Reading an antibody interface with Cas2

The site on Cas2, a bacterial CRISPR-associated endoribonuclease, posed a problem of mixed chemistry. Hydrophobic side chains lay beside acidic loop residues and lysine-bearing helices, so a binder had to cover greasy surface without leaving buried charges unpaired. The binder was an antibody Fv with a heavy chain (HC) and a light chain (LC).

Target sequence: MFYLVCFDIVDDSSRQKVAKALKGYGTRVQKSVFECPELTEKQFLKLKEKMEGLIDSGEDSVRYYRLCGQCLPQCELSGFGERPQKRNYKVL

Starting design: VH: EVQLVQSGAEVKKPGASVKVSCKASGYNFLLGLAHWVRQAPGQGLEWIGYILPIFGTITYRRKFQGRVTMTADTSTSTVYMELSSLRSEDTAVYYCARRAEGGEEPGFVYWGQGTLVTVSS VL: DVQVTQSPSSLSASVGDRVTITCRSSQSIIDVLGDDRLSWYLHKPGKAPQLLIYEASNRASGVPDRFSGSGSGTDFTLTISSLQPEDFATYYCQQSLNMQYTFGQGTKVEIK

Predicted starting complex, target first:
Amino acid sequence: MFYLVCFDIVDDSSRQKVAKALKGYGTRVQKSVFECPELTEKQFLKLKEKMEGLIDSGEDSVRYYRLCGQCLPQCELSGFGERPQKRNYKVL
Amino acid sequence: EVQLVQSGAEVKKPGASVKVSCKASGYNFLLGLAHWVRQAPGQGLEWIGYILPIFGTITYRRKFQGRVTMTADTSTSTVYMELSSLRSEDTAVYYCARRAEGGEEPGFVYWGQGTLVTVSS
Amino acid sequence: DVQVTQSPSSLSASVGDRVTITCRSSQSIIDVLGDDRLSWYLHKPGKAPQLLIYEASNRASGVPDRFSGSGSGTDFTLTISSLQPEDFATYYCQQSLNMQYTFGQGTKVEIK
């Protein structure tokens, strides 16, 4: 399962622990964004439980966006990390 | 059925570069990591790195940082590994590998047939 | 880097023998979710590697039950309860902590 995991965490120590946990299952692509491309259902549930134990539910949030194979080809990048030009631009 | 088909054997001189291809069929090419692993003659398996094809997100083993470049062509479902500044110790069989699609098994289940790269003077 | 070391480097055995191969990591490879990030592979010359065991003790799909994995943290074992003719190969452990991958040097299992 492909998950994009985004977080907004106030406490610096909590934020570092969240990032550390996510490094085991994904790549950090922005300051608070991880691409977790190969989570099993068991791993996702355990990861979610771990996040819930690390955050303050009153001021912190973690979002788990599951991206399907039909949606991923439509994703785009701009700026740093942009793939070399491989697509053929056409004016239709 | 998942298949990973690699390019043919190559003979290179020291200081040259080699680019190995791995074409995927029978799975969603974009959703999973493509790994590269090599085995030199009489040696064990050695992981080189991975690419996430949809975004070109890469991780290289530190030993190869600066000599390896991984790319993907999503239109042909093909990943590439290029190794530059070749040395005789880079002589090996190079494999592409990935985990099962939608599987609960973390581990490299699908492997290409291997590509022999020979570096000789 | 996390290193993994196998023992023995090679062994000779007969069909029907119980075979035990060990793998030791330079540090604990239990991840933050409590899973051991260790896999075992079988490799025959001229063929691609085959996944046998994942997360220390789980058999991969289609792997015979004579293969079992055990251990946790730093010390791991692959056991073949009754060696078959097709089991003569080189075996590798692999750690994957923090999505960094390291193979052991391999253990060659040969016909006695």
């Amino acid at each position: 399962m492909f998950y994009l995991v985004c977080f907004d965490i106030v406490d610096d120590s909590s934020r570092q622990k969240v990032a550390k946990a996510l490094k085991g299952y994904g790549t950090r692509v922005q300051k608070s964004v991880f691409e977790c491309p190969e989570l099993t259902e068991k791993q996702f549930l355990k990861l979610k439980e771990k996040m819930e134990g690390l955050i303050d539910s009153g001021e912190d949030s973690v979002r788990y966006y599951r991206l399907c194979g039909q949606c991923l080809p439509q994703c785009e990048l701009s700026g740093f990390g942009e793939r070399p030009q491989k697509r053929n631009y056409k004016v239709l | 059925e998942v298949q990973l088909v690699q390019s043919g054997a190559e003979v290179k001189k020291p200081g040259a570069s080699v680019k190995v291809s791995c074409k995927a069929s029978g799975y969603n090419f974009l959703l999973g990591l493509a790994h590269w692993v090599r085995q030199a003659p009489g040696q064990g398996l050695e992981w080189i790195g991975y690419i996430l094809p949809i975004f070109g997100t890469i991780t290289y083993r530190r030993k190869f940082q600066g000599r390896v470049t991984m790319t993907a062509d999503t239109s042909t479902s093909t990943v590439y590994m290029e190794l530059s500044s070749l040395r005789s110790e880079d002589t090996a069989v190079y494999y592409c590998a990935r985990r099962a699609e939608g599987g609960e098994e973390p581990g490299f289940v699908y492997w290409g047939q291997g590509t022999l790269v020979t570096v000789s003077s | 880097d996390v290193q993994v070391t196998q023992s023995p480097s090679s062994l000779s055995a007969s069909v029907g023998d119980r075979v035990t191969i060990t793998c030791r990591s330079s540090q604990s490879i239990i991840d933050v979710l409590g899973d051991d990030r260790l896999s075992w592979y079988l490799h025959k010359p001229g063929k691609a590697p085959q996944l046998l065991i994942y997360e220390a003790s789980n058999r991969a799909s289609g792997v015979p039950d004579r293969f079992s994995g055990s251990g946790s943290g730093t010390d791991f074992t692959l056991t073949i309860s009754s060696l078959q003719p097709e089991d003569f190969a080189t075996y590798y452990c692999q750690q994957s902590l923090n999505m960094q991958y390291t193979f052991g040097q391999g253990t060659k299992v040969e016909i006695k």

All structures and binding effects described here were computed, not measured in a laboratory. Numbering runs sequentially along each chain, and binder residues carry an HC or LC prefix.

At the start, the HC loops covered target F2, P37, E38 and L72, while the LC loops lay against target Y25 and K46. Each step edited the baseline, meaning the best design up to that point.

1. Under LC D31→V and LC R37→S, predicted binding was worse. In CDR-L1, LC D31 had hydrogen-bonded to target Y25, and LC R37 to the backbone of target G24. Valine, with no polar group in its side chain, only grazed the tyrosine, and serine made no lasting contact. New packing of LC V32 against target K20 and K50 apparently did not compensate, and the starting design remained the baseline.

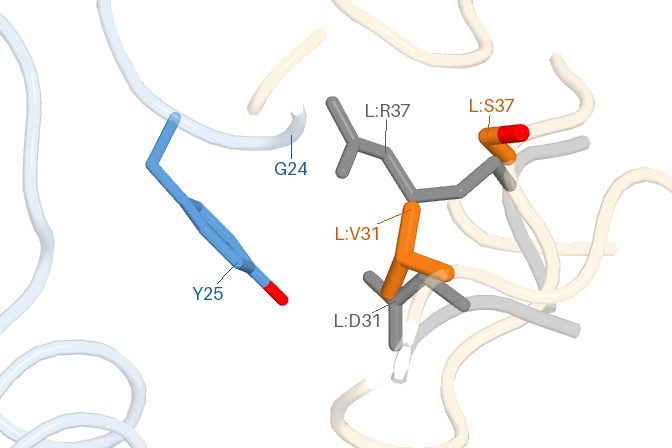
LC D31→V and LC R37→S beside target G24 and Y25, with old side chains gray, new ones orange and target residues blue. The close-ups each come from a single predicted structure, whose polar contacts are dashed; a bond that most other predictions lack is treated as absent in the text.

2. The computed effect of HC Y50→Q, HC T57→K and LC R37→M was roughly neutral. The CDR-H2 edits removed hydrogen bonds to target T27 and E35, respectively, although the lysine still rested against target T27. Methionine gave up the bond to target G24. These polar contacts therefore looked dispensable, but the baseline stayed.

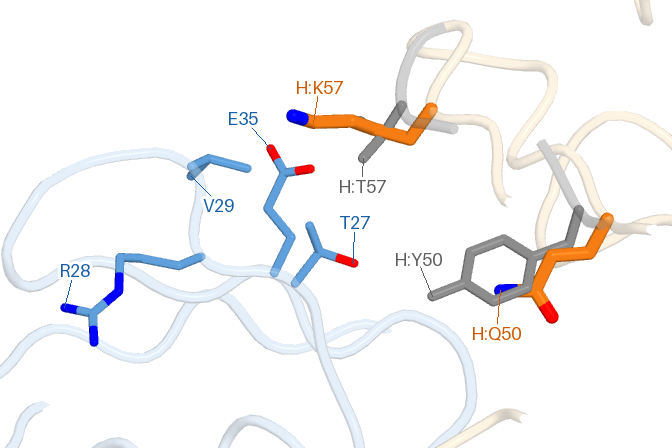
HC T57→K and HC Y50→Q near target T27 and E35.

3. The variant with HC R99→G, LC D31→Y and LC R37→L was predicted to destabilize binding severely. The original residues had hydrogen-bonded to target E38, Y25 and G24, respectively. The edited antibody could not be placed reliably on Cas2, so there were no new contacts to interpret, and no single edit could be blamed.

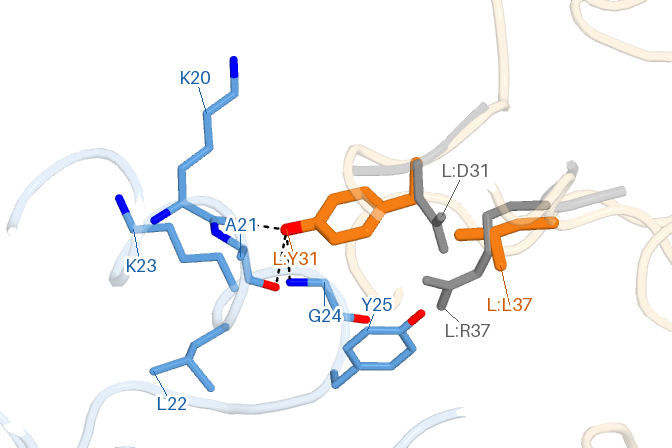
LC D31→Y and LC R37→L alongside target K20 through Y25.

4. LC M99→S weakened predicted affinity for the target. This CDR-L3 methionine had lain across target G24, Y25 and G26, whereas serine only brushed that region. Glycines leave the backbone exposed, and a long, flexible nonpolar side chain can settle against it. Because the edit came alone, lost packing was the likely explanation.

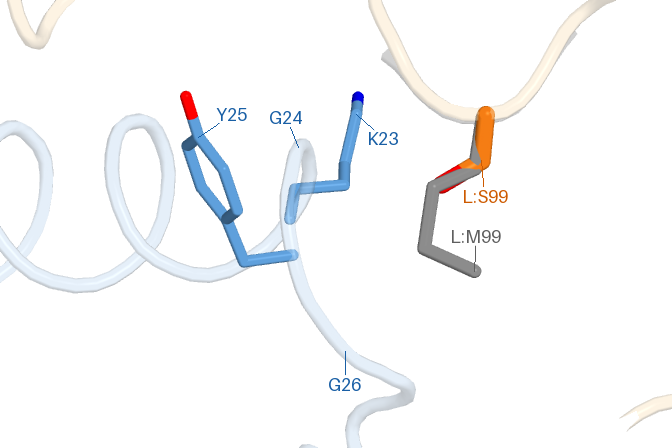
LC M99→S beside target K23, G24, Y25 and G26.

5. HC Y50→T with LC D31→W gave a large loss of predicted affinity. The old side chains had hydrogen-bonded to target T27 and Y25, and no trustworthy arrangement emerged for the new complex. Since replacing HC Y50 had been tolerated in step 2, suspicion fell more on exchanging the small aspartate for bulky tryptophan, though that edit was not isolated.

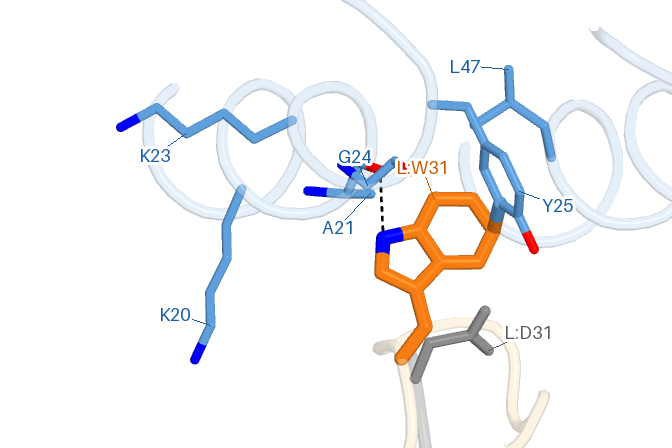
LC D31→W near target K20, A21, Y25 and L47.

6. After HC L31→M and HC P106→T, the binder was expected to bind more tightly. In CDR-H1, methionine kept leucine's packing against target G69 and L72 and also reached C68. In CDR-H3, threonine made only glancing contact, as proline had, but HC R99 gained a salt bridge to target E38 and HC E104 a hydrogen bond to target T40. Removing proline may have let the loop settle, although either edit could have helped. Both entered the baseline.

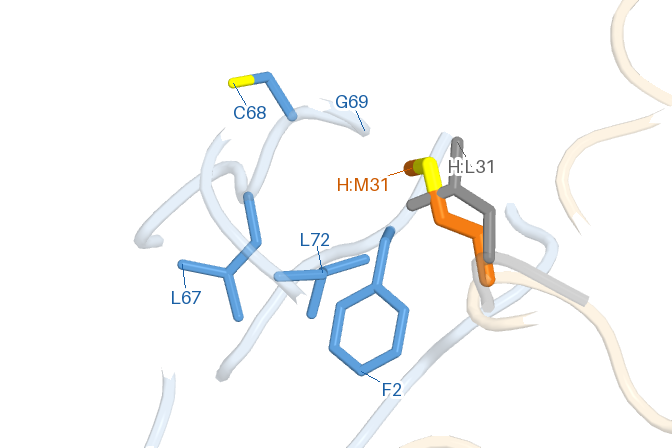
HC L31→M among target F2, C68, G69 and L72.

7. With HC M31→Y, HC G103→S and LC D35→E, modelled binding was essentially unaffected. Tyrosine traded packing on target C68 for a hydrogen bond to the backbone of target G69, and glutamate preserved the salt bridge to target K46. Serine, like glycine, scarcely met target T40, while HC E104 lost its bond there. Gains and losses may have cancelled, and none of the edits was kept.

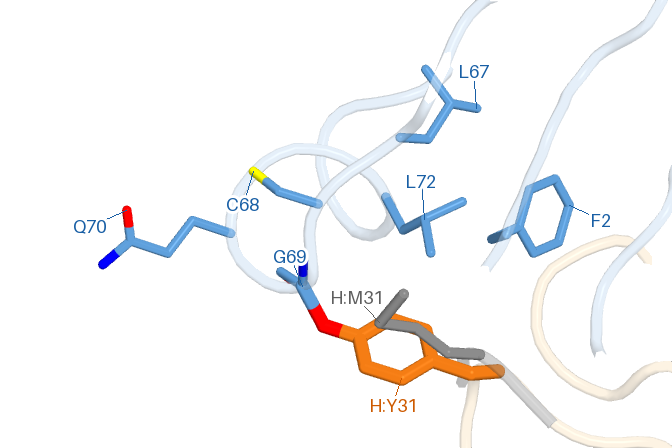
HC M31→Y near target C68, G69, Q70 and L72.

8. The predicted effect of HC G32→D, HC G56→I and LC N98→I was strongly unfavorable. The aspartate put a negative charge near target E38, making repulsion a plausible cause. The HC isoleucine only skimmed target R83, and the LC isoleucine remained as marginal as the asparagine before it. Losing glycines may also have strained the loops. Although HC I54 gained packing on target P73, the baseline stood.

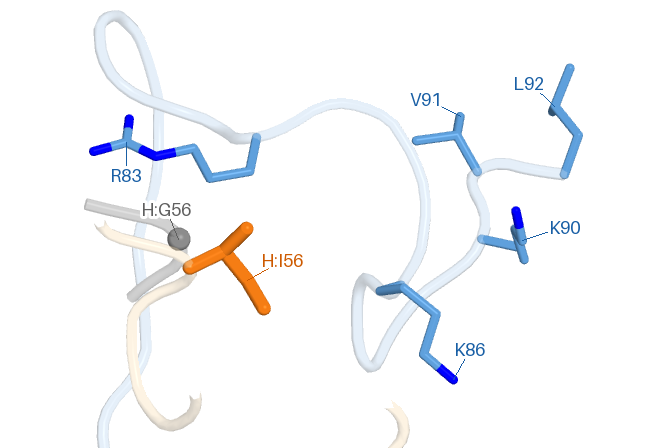
HC G56→I near target R83, K86 and K90.

9. The combination of HC G102→E, LC R37→Q and LC N98→Y was computed to stabilize binding. Tyrosine packed against target K23 and G24, which asparagine had hardly reached, plausibly because a flat ring suits exposed backbone and a lysine's hydrocarbon stem. Glutamine surrendered the bond to target G24, and HC position 102 made no persistent contact before or after. Elsewhere, LC L33 gained target Q43 and HC M31 lost target C68. All three edits joined the baseline, their separate contributions unresolved.

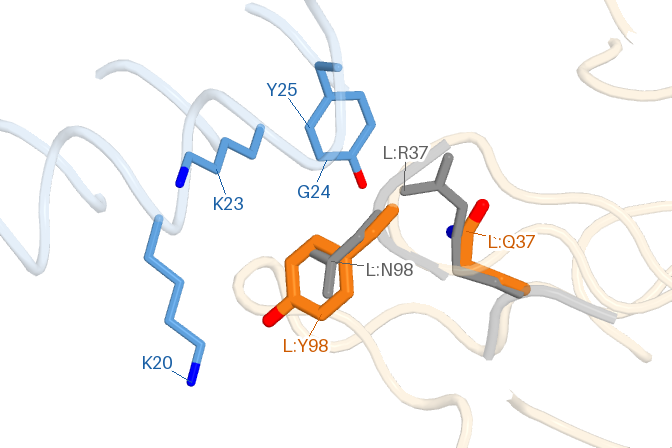
LC N98→Y and LC R37→Q beside target K20, K23, G24 and Y25.

10. LC Y98→P sharply weakened predicted affinity. The ring's packing against target K23 and G24 dwindled to a light touch. This single edit showed that the position mattered, but proline also restricts the backbone, so the penalty could have reflected an altered CDR-L3 shape as well as lost surface.

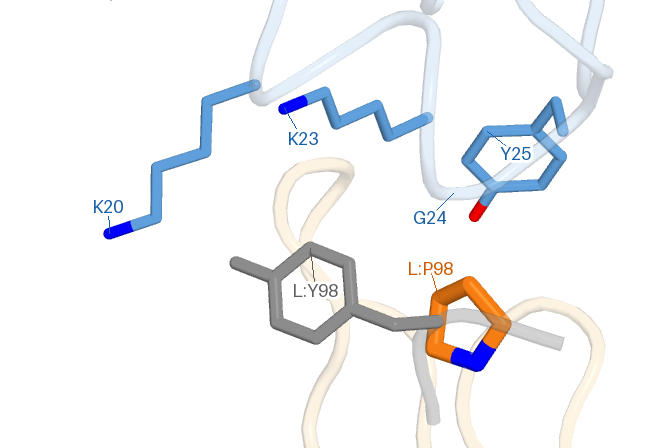
LC Y98→P beside target K20, K23, G24 and Y25.

11. HC R99→M produced a large loss in computed affinity. The CDR-H3 arginine had engaged target E38 through packing, a salt bridge and a hydrogen bond to its backbone. Methionine kept only the packing. The binder also shifted, with HC L52 losing target P37 and HC T57 losing target T27. Arginine's charged, hydrogen-bonding tip thus seemed to help position the wider interface.

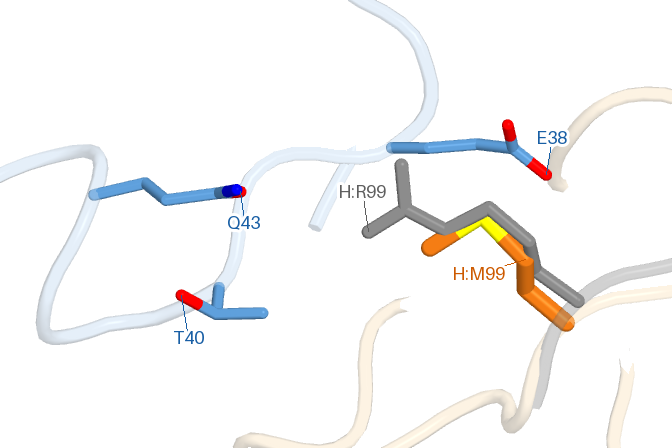
HC R99→M near target E38, T40 and Q43.

12. After HC G103→A, LC L33→H and LC D35→G, the binder was expected to bind far more loosely. Leucine had nestled among target Y25, Q43, K46, L47 and K50, but the more polar histidine retained only K46. Glycine abolished the salt bridge to that lysine. Alanine made no stable contact, and neighboring HC E104 lost hydrogen bonds to target T40 and E41. Bonds regained by HC Y50 and HC T57 apparently could not offset this combined damage.

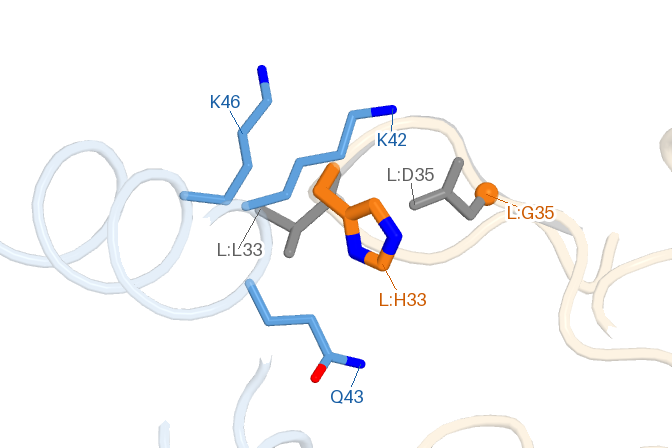
LC L33→H and LC D35→G near target K42, Q43 and K46, with the old binder overlaid on the new pose.

13. Under HC F55→G and HC G103→H, predicted binding was much worse. In the baseline, this CDR-H2 phenylalanine had covered target E35, C75, E76 and L77, and glycine held none of them. Histidine merely grazed target T40, as its predecessor had. The missing aromatic ring was the more evident explanation, although the histidine could have contributed.

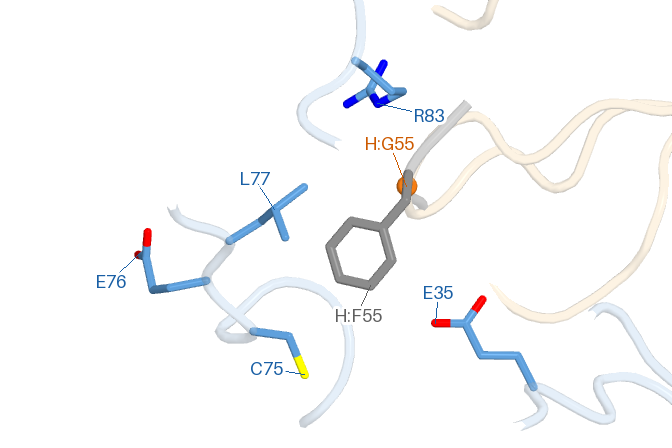
HC F55→G beside target E35, C75, E76 and L77.

14. The modelled effect of HC G56→D was about neutral. A faint contact with target R83 disappeared, as did the packing of LC L33 on target Q43, and the aspartate found no steady partner. The edit was not kept. It suggested that glycine was not essential here, which modestly strengthened the case against HC G32→D in step 8.

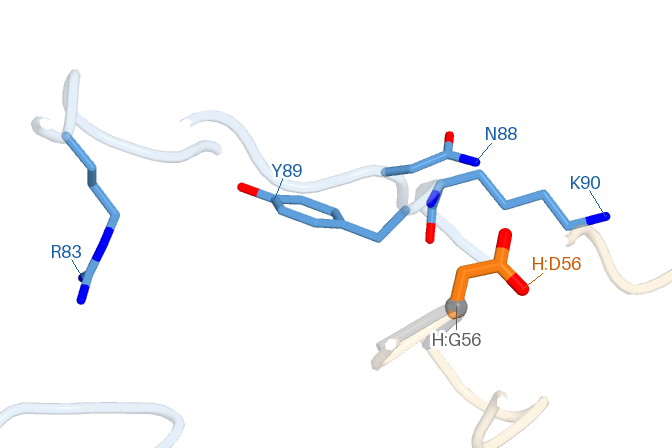
HC G56→D near target R83, N88, Y89 and K90.

15. The variant with HC L30→Q, HC P53→Y and HC E104→N was predicted to destabilize binding. Glutamine loosened the nonpolar contact with target P73, and tyrosine lost the hydrogen bond that proline's backbone had made to target R83. Asparagine removed a like-charge pairing with target E41 and still bonded to the backbone of target K42, but it gave up bonds to target T40 and E41 and packing on K42. Any electrostatic relief seemed outweighed by the losses.

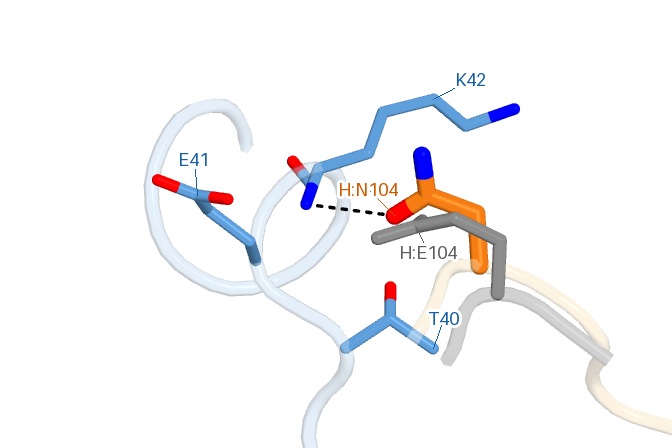
HC E104→N beside target T40, E41 and K42.

16. HC I54→L improved predicted affinity for the target. Leucine kept this CDR-H2 position against target L72 and added packing on target F2, while a backbone hydrogen bond to target R83 was lost. The two side chains are isomers, so the benefit probably came from shape, with the branch one carbon farther out fitting the hydrophobic patch better. The edit entered the baseline.

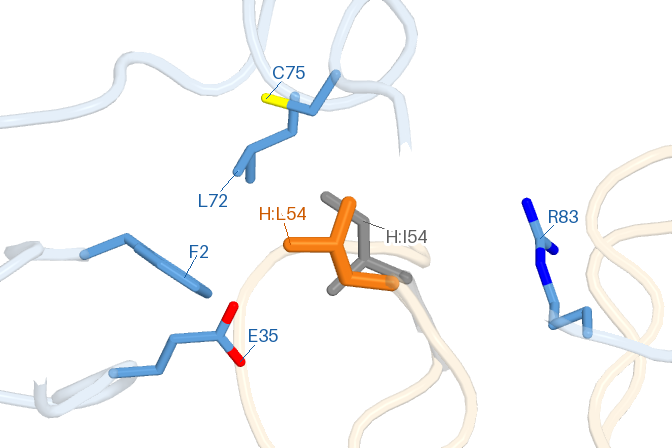
HC I54→L among target F2, L72, C75 and R83.

The best design was the baseline after step 16, carrying HC L31→M, HC I54→L, HC G102→E, HC P106→T, LC R37→Q and LC N98→Y. Its predicted binding was far better than that of the start, and its interface was modelled with confidence.

Final design: VH: EVQLVQSGAEVKKPGASVKVSCKASGYNFLMGLAHWVRQAPGQGLEWIGYILPLFGTITYRRKFQGRVTMTADTSTSTVYMELSSLRSEDTAVYYCARRAEEGEETGFVYWGQGTLVTVSS VL: DVQVTQSPSSLSASVGDRVTITCRSSQSIIDVLGDDQLSWYLHKPGKAPQLLIYEASNRASGVPDRFSGSGSGTDFTLTISSLQPEDFATYYCQQSLYMQYTFGQGTKVEIK

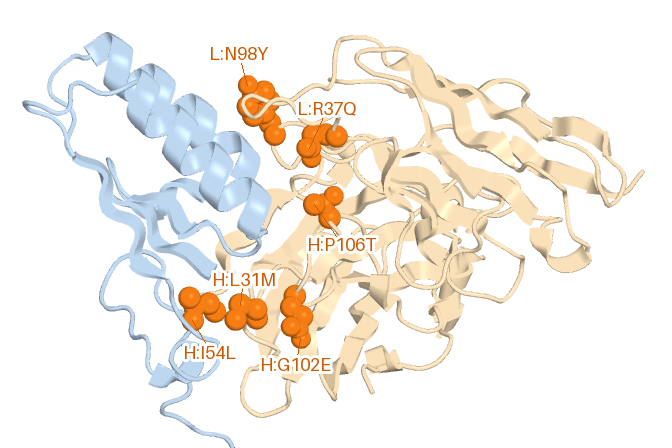
The whole final complex, with Cas2 pale blue, the binder pale orange and side chains that differ from the start as orange spheres.

Taken together, the predictions favored nonpolar HC side chains over the target patch around F2, L72, P73 and C75. Leucine at HC 54 had the most direct support, while phenylalanine at HC 55, leucine at HC 30 and methionine or tyrosine at HC 31 rested on grouped edits. Along the polar stretch, they favored arginine at HC 99 against target E38 and, less certainly, a hydrogen-bonding glutamate at HC 104.

On the LC, they favored broad packing over target K23 to G26, supplied by tyrosine at LC 98 and methionine at LC 99. Grouped edits also pointed to aspartate at LC 31 for target Y25, leucine at LC 33, and an acidic residue at LC 35 for target K46. The hydrogen bonds from LC R37, HC Y50 and HC T57 appeared expendable. The predictions argued against shrinking the large packing residues, putting proline at LC 98, removing the positive charge at HC 99 and, more tentatively, placing an acid at HC 32 beside target E38.